The starting design is a helical minibinder of 74 residues, modelled against a lipid/polyisoprenoid-binding YceI-like domain-containing protein from Actinoplanes. Structures and outcomes alike are computed, so every verdict on binding is a prediction and none is a measurement.

Target sequence: MNTLTEISAGTYRIDAGRSVCRLVATHAFGLKPVTATMSLTGGTVTVAEDPERSIASAELDAASFTTDDPRRDSDIRGRRFLDAANHPEIGFRSTRCRRTPQGWQLSGVLAVRGGSCEVVLDLSPAERFDDGYRLVARCAVDRVAAGVRAGRGIIGRTVHIHLDLHAVPVAAPA

Starting binder sequence: MSEPERILWNPDPDSPADPEALLRWLRDDPEGFRRAFGEKAERMFAAADDPELVAFEAADARRFVEEERRRRAA

Folding the sequences together gives this model.
Amino acid sequence: MNTLTEISAGTYRIDAGRSVCRLVATHAFGLKPVTATMSLTGGTVTVAEDPERSIASAELDAASFTTDDPRRDSDIRGRRFLDAANHPEIGFRSTRCRRTPQGWQLSGVLAVRGGSCEVVLDLSPAERFDDGYRLVARCAVDRVAAGVRAGRGIIGRTVHIHLDLHAVPVAAPA
Amino acid sequence: MSEPERILWNPDPDSPADPEALLRWLRDDPEGFRRAFGEKAERMFAAADDPELVAFEAADARRFVEEERRRRAA
């Protein structure tokens, strides 16, 4: 039924080249949804025999933030927002994996721009391919709570994140 | 055929406006909407600690409003 119970136990590496992080926030004083992407640089998923003992981490390249407008890209990568030159890596580390009536949730800490916040990832069912899996997760992040505080009233506070990850085995599974 | 992603997108609680009401206003009185929104942008510009960001986002808002007006007229 849900993602974690159908994945073989073992350690998987996130295939950065086939994985993407998509972000949506409002811009233009609340009028315009803006979609961005950000590249992953890596990560791991360790699926335990008991799914609640599973753990994951992922890393994103802040300088890879991109939209359809290069001026917006420059603003968001800059010191007022992501400050990618000084904080090039955005990281996630899980702290808890729980089953809920709606599926599986992976809680953890998101580190961005020298600050951090708790996030809860809602996991979709996995899709099997070759010897790996496609994993989809969604969360909503309060950027102000995470420490990205500029542009309040202009750019929305909630950032909706959709992760579309390809995970491949690292070592011989058990 | 609606545009569900734009309609269903839940705006930030810090957002100054109700997107559904803003889109209805744009549909029903585009000249009044443009004038009133321009005045709002000017007030935000005067109060903001980043006037270049305000100017960019206001211009982007005007482009977005024009695009919505053209879509509605079609």

The binder's fourth helix makes much of the contact. Its Leu53 lies against target Phe81 and Ile154, its Phe56 against target Arg71 and Arg72, and its Glu57 and Asp60 form salt bridges with target Arg72. Binder Leu22, Phe33, Phe37 and Phe64 gather around target Leu31, while Asp14, in an early binder loop, pairs with target Arg157. All mutations are in the binder, and each variant is built on the running best and compared with it.

Asp12→Glu, Phe56→Tyr and Glu57→Phe together make a far poorer predicted binder. The model cannot place this variant with confidence, so only the old contacts offer clues. Asp12 only grazes target Thr26, but Glu57 hydrogen-bonds to target His27 and the Ala28 backbone as well as pairing with Arg72. Phenylalanine can do none of that, which may matter more than the hydroxyl added at 56. The starting design stays the running best.

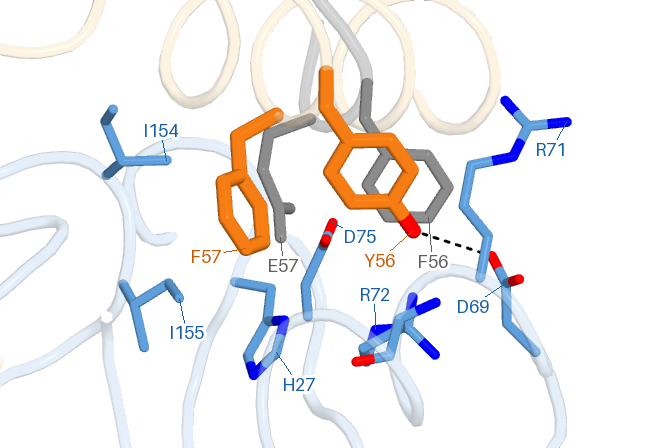
Glu57→Phe and Phe56→Tyr near target His27, Arg71, Arg72 and Ile154, with old side chains gray, new ones orange and target residues blue. These views use one predicted model apiece and draw its polar contacts as dashes; the discussion ignores those that don't recur across predictions.

With Asp12→Trp and Phe56→Glu, the design is much less likely to bind, by the model, and again has no reliable pose. Glutamate might seem a natural partner for target Arg71 and Arg72, but an aromatic ring can lie along arginine side chains in a way it cannot. The bulky tryptophan in the loop could also be responsible.

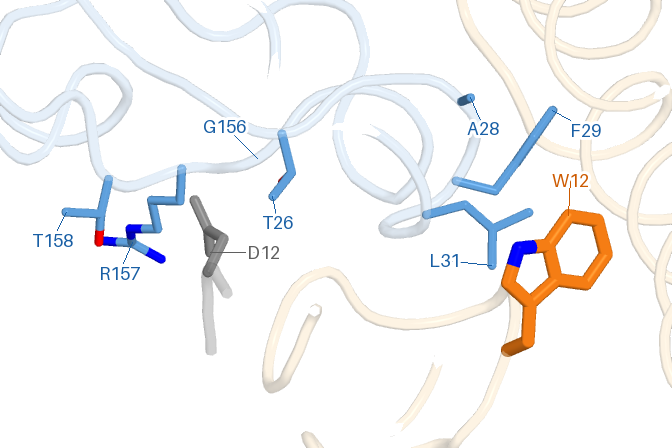
Asp12→Trp laid onto the earlier pose, near target Thr26, Phe29 and Arg157.

Asp12→Gly with Asp14→Glu yields a poorer predicted binder whose placement is uncertain. Glutamate keeps the charge that pairs with target Arg157 but holds it farther out, and glycine makes the loop more flexible. Either could unsettle this edge of the interface.

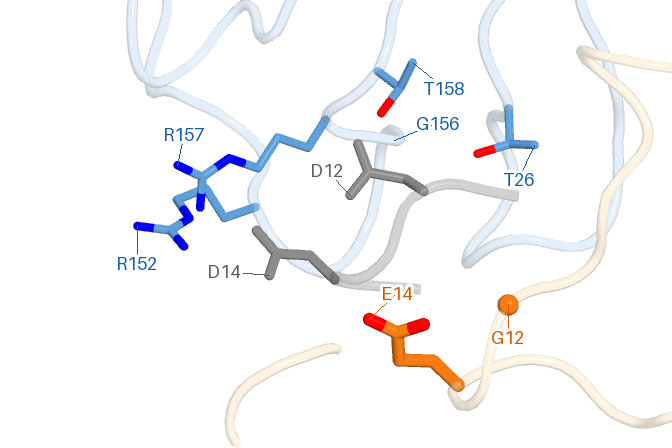
Asp14→Glu and Asp12→Gly laid onto the earlier pose, near target Thr26, Arg152 and Arg157.

Pro19→Arg and Phe45→Leu produce a far better predicted binder. Pro19, in the second helix, has no lasting contact with the target, whereas Arg19 hydrogen-bonds to the backbone of target Leu31 and rests against Leu31 and Pro33. Position 45, in the third helix, makes no consistent contact before or after. The arginine's reach is the visible explanation, though the leucine could help within the binder. A few contacts elsewhere lapse, including binder Leu53 with target Ile154. Both mutations enter the running best.

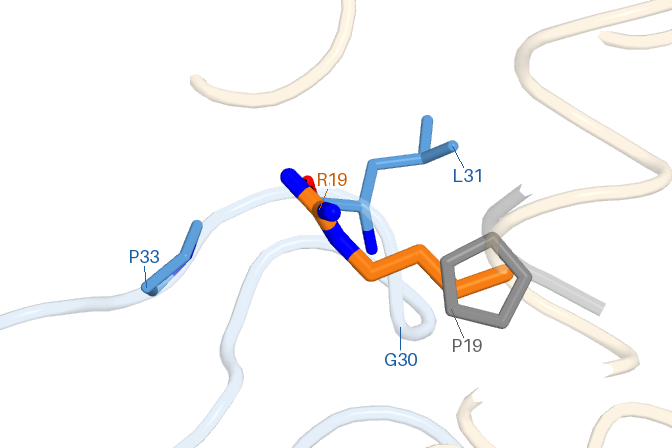
Pro19→Arg beside target Gly30, Leu31 and Pro33.

The variant carrying Pro13→Tyr and Arg19→Ile is less likely to bind, by the model. Tyr13 reaches target Phe29 and hydrogen-bonds to the backbones of Gly30 and Ile154, and binder Asp12 gains a salt bridge with target Arg152. However, Ile19 touches only target Thr26, giving up the hold on Leu31 and Pro33, and binder Asp14 loses its hydrogen bonds to the target backbone. These losses appear to outweigh the gains.

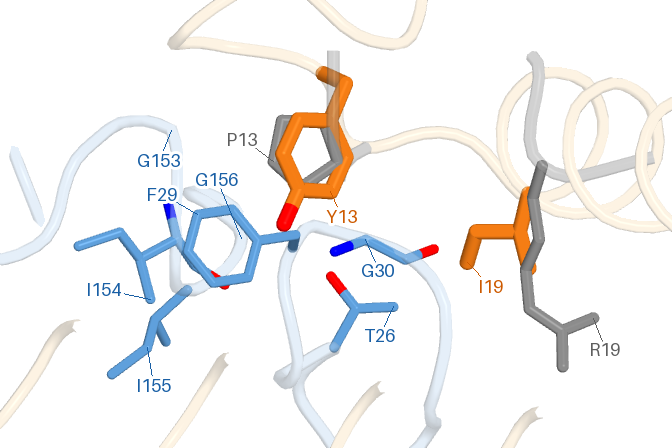
Pro13→Tyr and Arg19→Ile among target Thr26, Phe29, Gly30 and Ile154.

Phe56→Leu plus Phe64→Ala gives a much poorer predicted binder, with no dependable pose. The fourth helix loses the ring that covers target Asp69, Arg71 and Arg72 and the one that covers Leu31 and Lys32. Both replacements are nonpolar, so hydrophobicity alone seems insufficient at one or both sites.

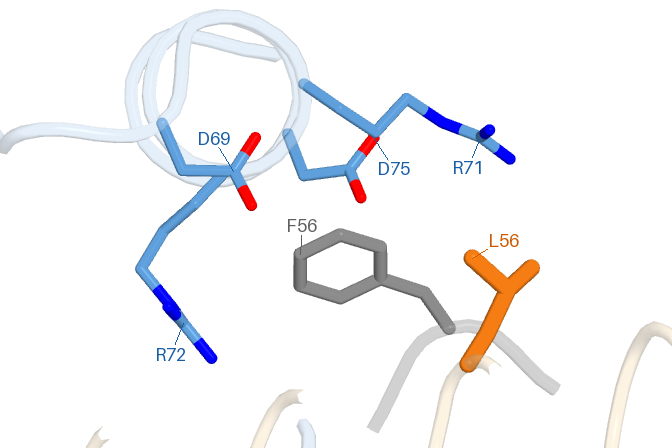
Phe56→Leu laid onto the earlier pose, facing target Asp69, Arg71 and Arg72.

Phe64→Met and Val65→Ile leave the design about as likely to bind as before, by the model. Methionine keeps the contacts with target Leu31 and Lys32, suggesting that a long nonpolar side chain can stand in for the ring here. Ile65 loses valine's faint touch on Leu31. Neither mutation is carried forward.

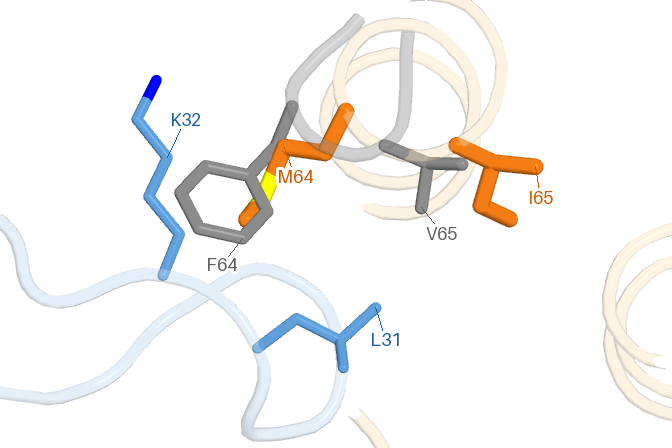
Phe64→Met and Val65→Ile next to target Leu31 and Lys32.

Combining Leu23→Phe, Leu53→Phe and Val65→Trp makes a better predicted binder. Leu53 reaches only target Phe81, while Phe53 also meets Asp75, Gly151, Ile154 and Ile155. Phe23 and Trp65 both settle against target Leu31, which their predecessors miss or just brush. Larger side chains plausibly bury more of these nonpolar patches, although the credit cannot be divided among them. All three join the running best, despite the loss of binder Glu57's hydrogen bond to target His27.

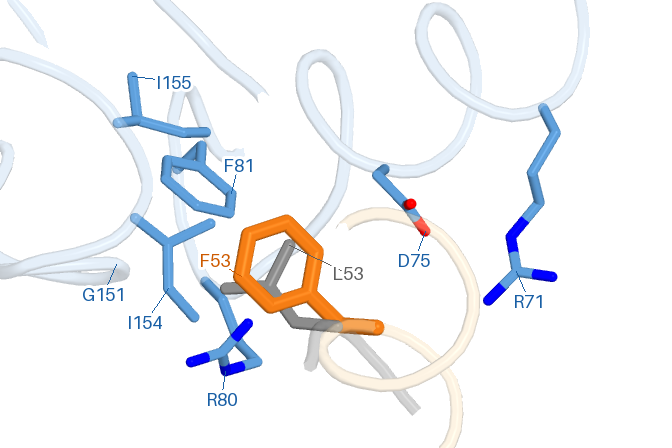
Leu53→Phe among target Asp75, Phe81, Gly151, Ile154 and Ile155.

After Phe23→Glu, Met44→Phe and Phe53→Trp, the design is far less likely to bind, by the model, and its pose shifts. Glu23 abandons target Leu31, and Phe44 keeps methionine's contact with target Phe29 but not with Ile154. Trp53 picks up target Ile76 and Arg80 while losing Gly151. The larger rings may push the binder out of place, and a charge is an unlikely substitute for nonpolar cover on Leu31.

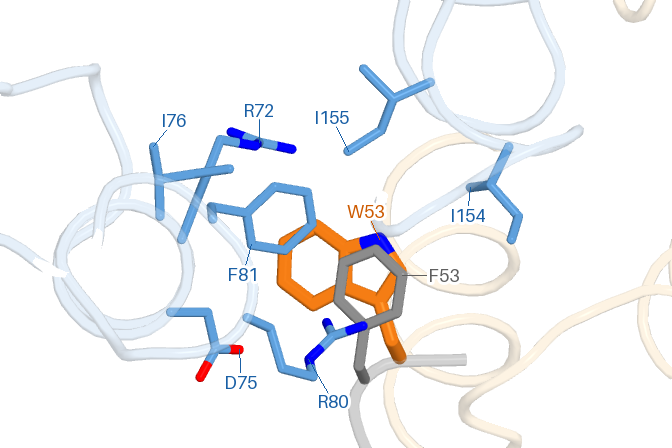
Phe53→Trp among target Asp75, Ile76, Arg80, Phe81 and Ile154.

A far poorer predicted binder results from Met44→Phe and Phe56→Ser, and the model finds no convincing placement. Serine is too small to span target Asp69, Arg71 and Arg72. A rigid ring at 44 may also fit less easily than flexible methionine against target Phe29 and Ile154.

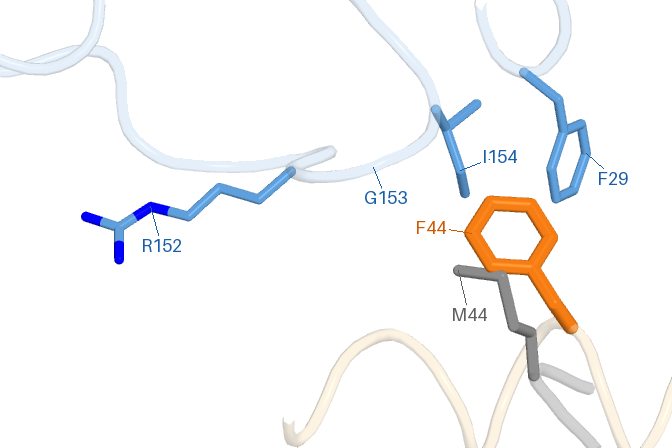
Met44→Phe laid onto the earlier pose, near target Phe29, Gly153 and Ile154.

Glu52→Gly and Phe56→Ala make binding much less likely, by the model, leaving the pose unresolved. Glu52 bonds to target Arg71 through its backbone, which glycine retains, though glycine tends to weaken a helix. Alanine removes the ring from the target's arginines, and the recurring pattern points to Phe56 as an anchor, without isolating it.

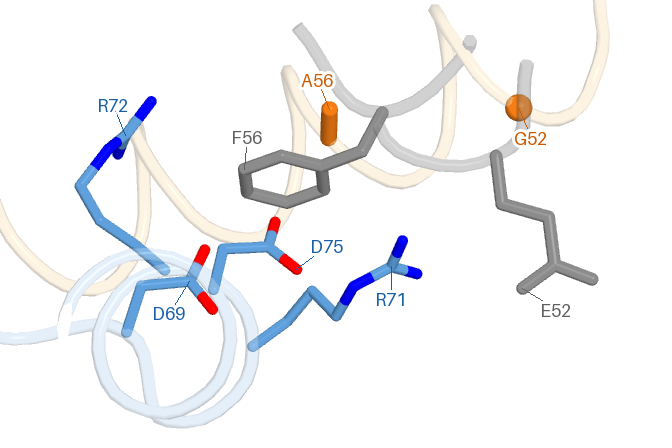
Phe56→Ala and Glu52→Gly laid onto the earlier pose, near target Asp69, Arg71 and Arg72.

The pair Asp14→Gln and Ala61→Ser is a much poorer predicted binder and cannot be positioned reliably. In the running best, Asp14 hydrogen-bonds to the backbones of target Arg157 and Thr158, and Ala61 sits against target Ala28. Glutamine may be too long for the loop, or serine's hydroxyl may be unwelcome in a close nonpolar contact.

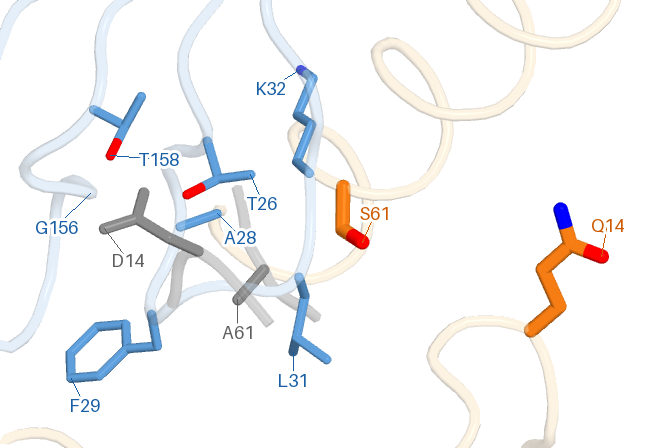
Ala61→Ser and Asp14→Gln laid onto the earlier pose, near target Ala28, Gly156 and Thr158.

With Asp14→Gly and Ala48→Ser, the design is more likely to bind, by the model. Gly14 gives up aspartate's hydrogen bonds and makes one from its own backbone to target Thr26. Nearby, binder Pro11 gains a backbone hydrogen bond with target Gly153, and binder Asp12 now pairs with target Arg152 and lies against Arg157. Removing the side chain may let the loop seat better, consistent with the poorer results when it is lengthened. Position 48 has no persistent target contact either way. This variant becomes the running best.

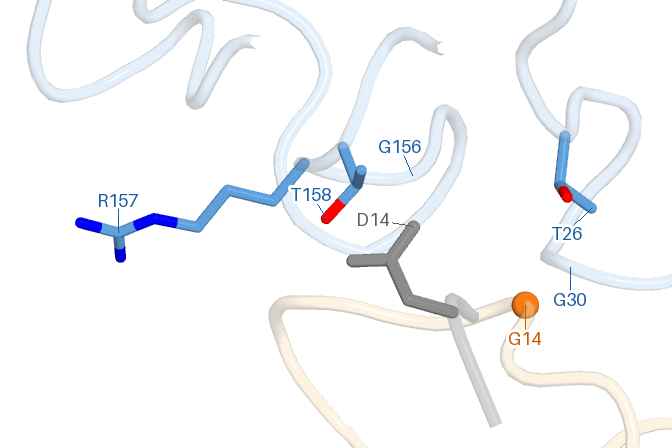
Asp14→Gly near target Thr26, Gly156, Arg157 and Thr158.

Pro13→Ser, Glu52→Asp and Glu57→Phe turn it into a far poorer predicted binder. Proline nestles between the target's Phe29–Gly30 and Gly153–Ile155 loops, whereas serine holds neither. Phe57 still touches target Ile154 but forfeits the Arg72 salt bridge and the bond to the Ala28 backbone, and binder Phe56 slips off target Asp69 and Arg72. Position 52 only skims target Arg71 in either form, so the other two mutations are the likelier causes.

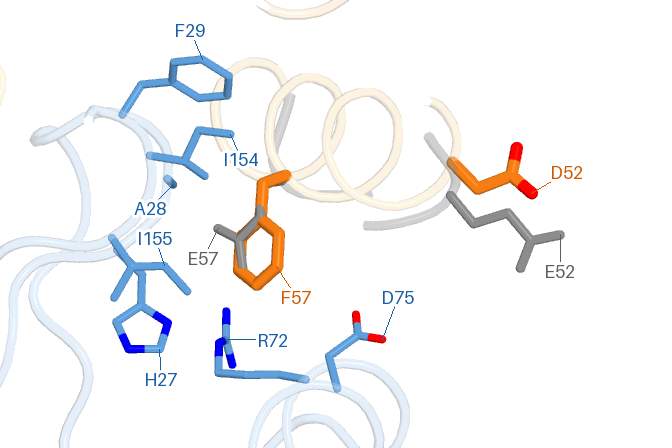
Glu57→Phe and Glu52→Asp near target His27, Ala28, Arg72 and Ile154.

By the model, Asp12→Arg and Phe53→Met leave the binder far less likely to bind. Arg12 loses the salt bridges with target Arg152 and Arg157, as expected when a positive charge faces others, and binder Pro11 and Pro13 lose contacts too. Met53 keeps target Asp75, Phe81 and Ile154 but misses Gly151 and Ile155, suggesting that it fills the site less completely.

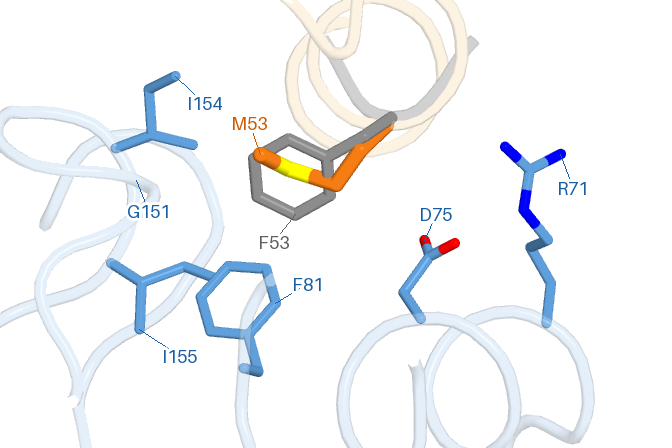
Phe53→Met among target Asp75, Phe81, Gly151, Ile154 and Ile155.

Lys40→Ser with Glu57→Ser is a much poorer predicted binder, lacking a trustworthy pose. Both original side chains lean on target Phe29 and end in a polar bond, Lys40 to the target's Gly153 backbone and Glu57 to its Arg72 and Ala28. Serine is probably too short for either job.

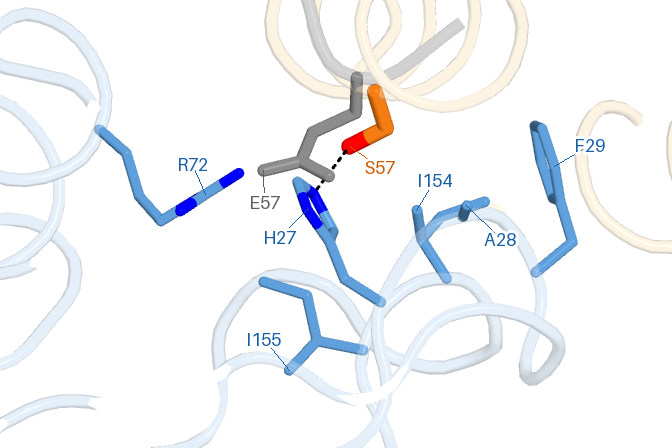
Glu57→Ser near target Ala28, Phe29, Arg72 and Ile154.

Arg19→Glu and Met44→Phe make the design much less likely to bind, by the model. Glu19 cannot donate arginine's hydrogen bond to the target's Leu31 backbone and only brushes that region. Phe44 retains methionine's contacts with target Phe29, Gly153 and Ile154, but binder Phe53 loses target Gly151 and binder Val54 loses Ile154. The missing arginine may be compounded by crowding from the ring.

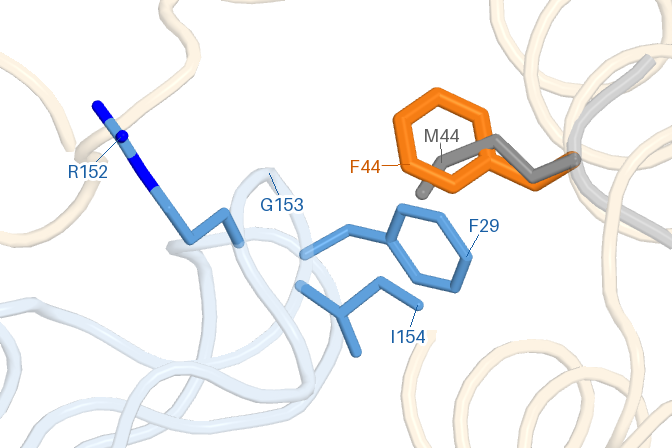
Met44→Phe against target Phe29, Gly153 and Ile154.

The best design overall carries Asp14→Gly, Pro19→Arg, Leu23→Phe, Phe45→Leu, Ala48→Ser, Leu53→Phe and Val65→Trp. It is a far better predicted binder than the start, and its interface is modelled with confidence.

Final binder sequence: MSEPERILWNPDPGSPADREALFRWLRDDPEGFRRAFGEKAERMLAASDDPEFVAFEAADARRFWEEERRRRAA

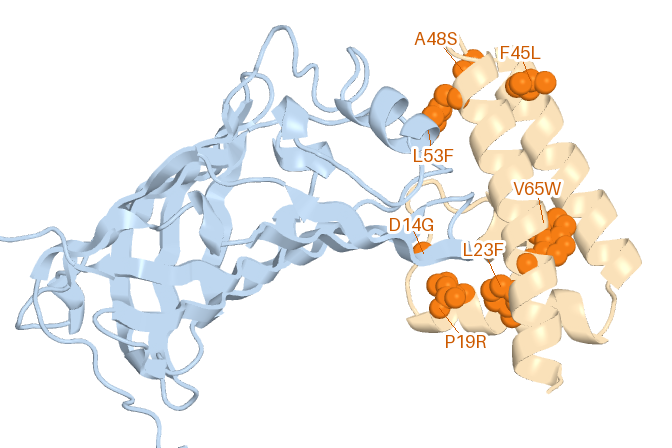
The whole final complex, with the target pale blue, the binder pale orange and side chains that differ from the start as orange spheres.

Since mutations always come in groups, preferences at single positions are inferences. The predictions favor generous nonpolar cover for target Leu31, from binder Leu22, Phe23, Phe33, Trp65 and phenylalanine or methionine at 64, with Arg19 bonding to its backbone. On the fourth helix they favor Phe53 against target Phe81, Ile154 and Ile155, Phe56 across target Arg71 and Arg72, and a small Ala61 beside target Ala28. Around target Phe29 and Gly153, they favor binder Pro13 and the long, flexible Lys40 and Met44.

The target's basic residues are met by binder acids: Glu57 and Asp60 at Arg72, Asp49 and Asp50 at Arg80, and Asp12 at Arg152 and Arg157, apparently helped by glycine at 14. The predictions argue against replacing binder Phe56 or Glu57, putting a ring at 44, trading Phe53 for tryptophan or methionine, lengthening the side chain at 14, and reversing the charge at 12 or 19.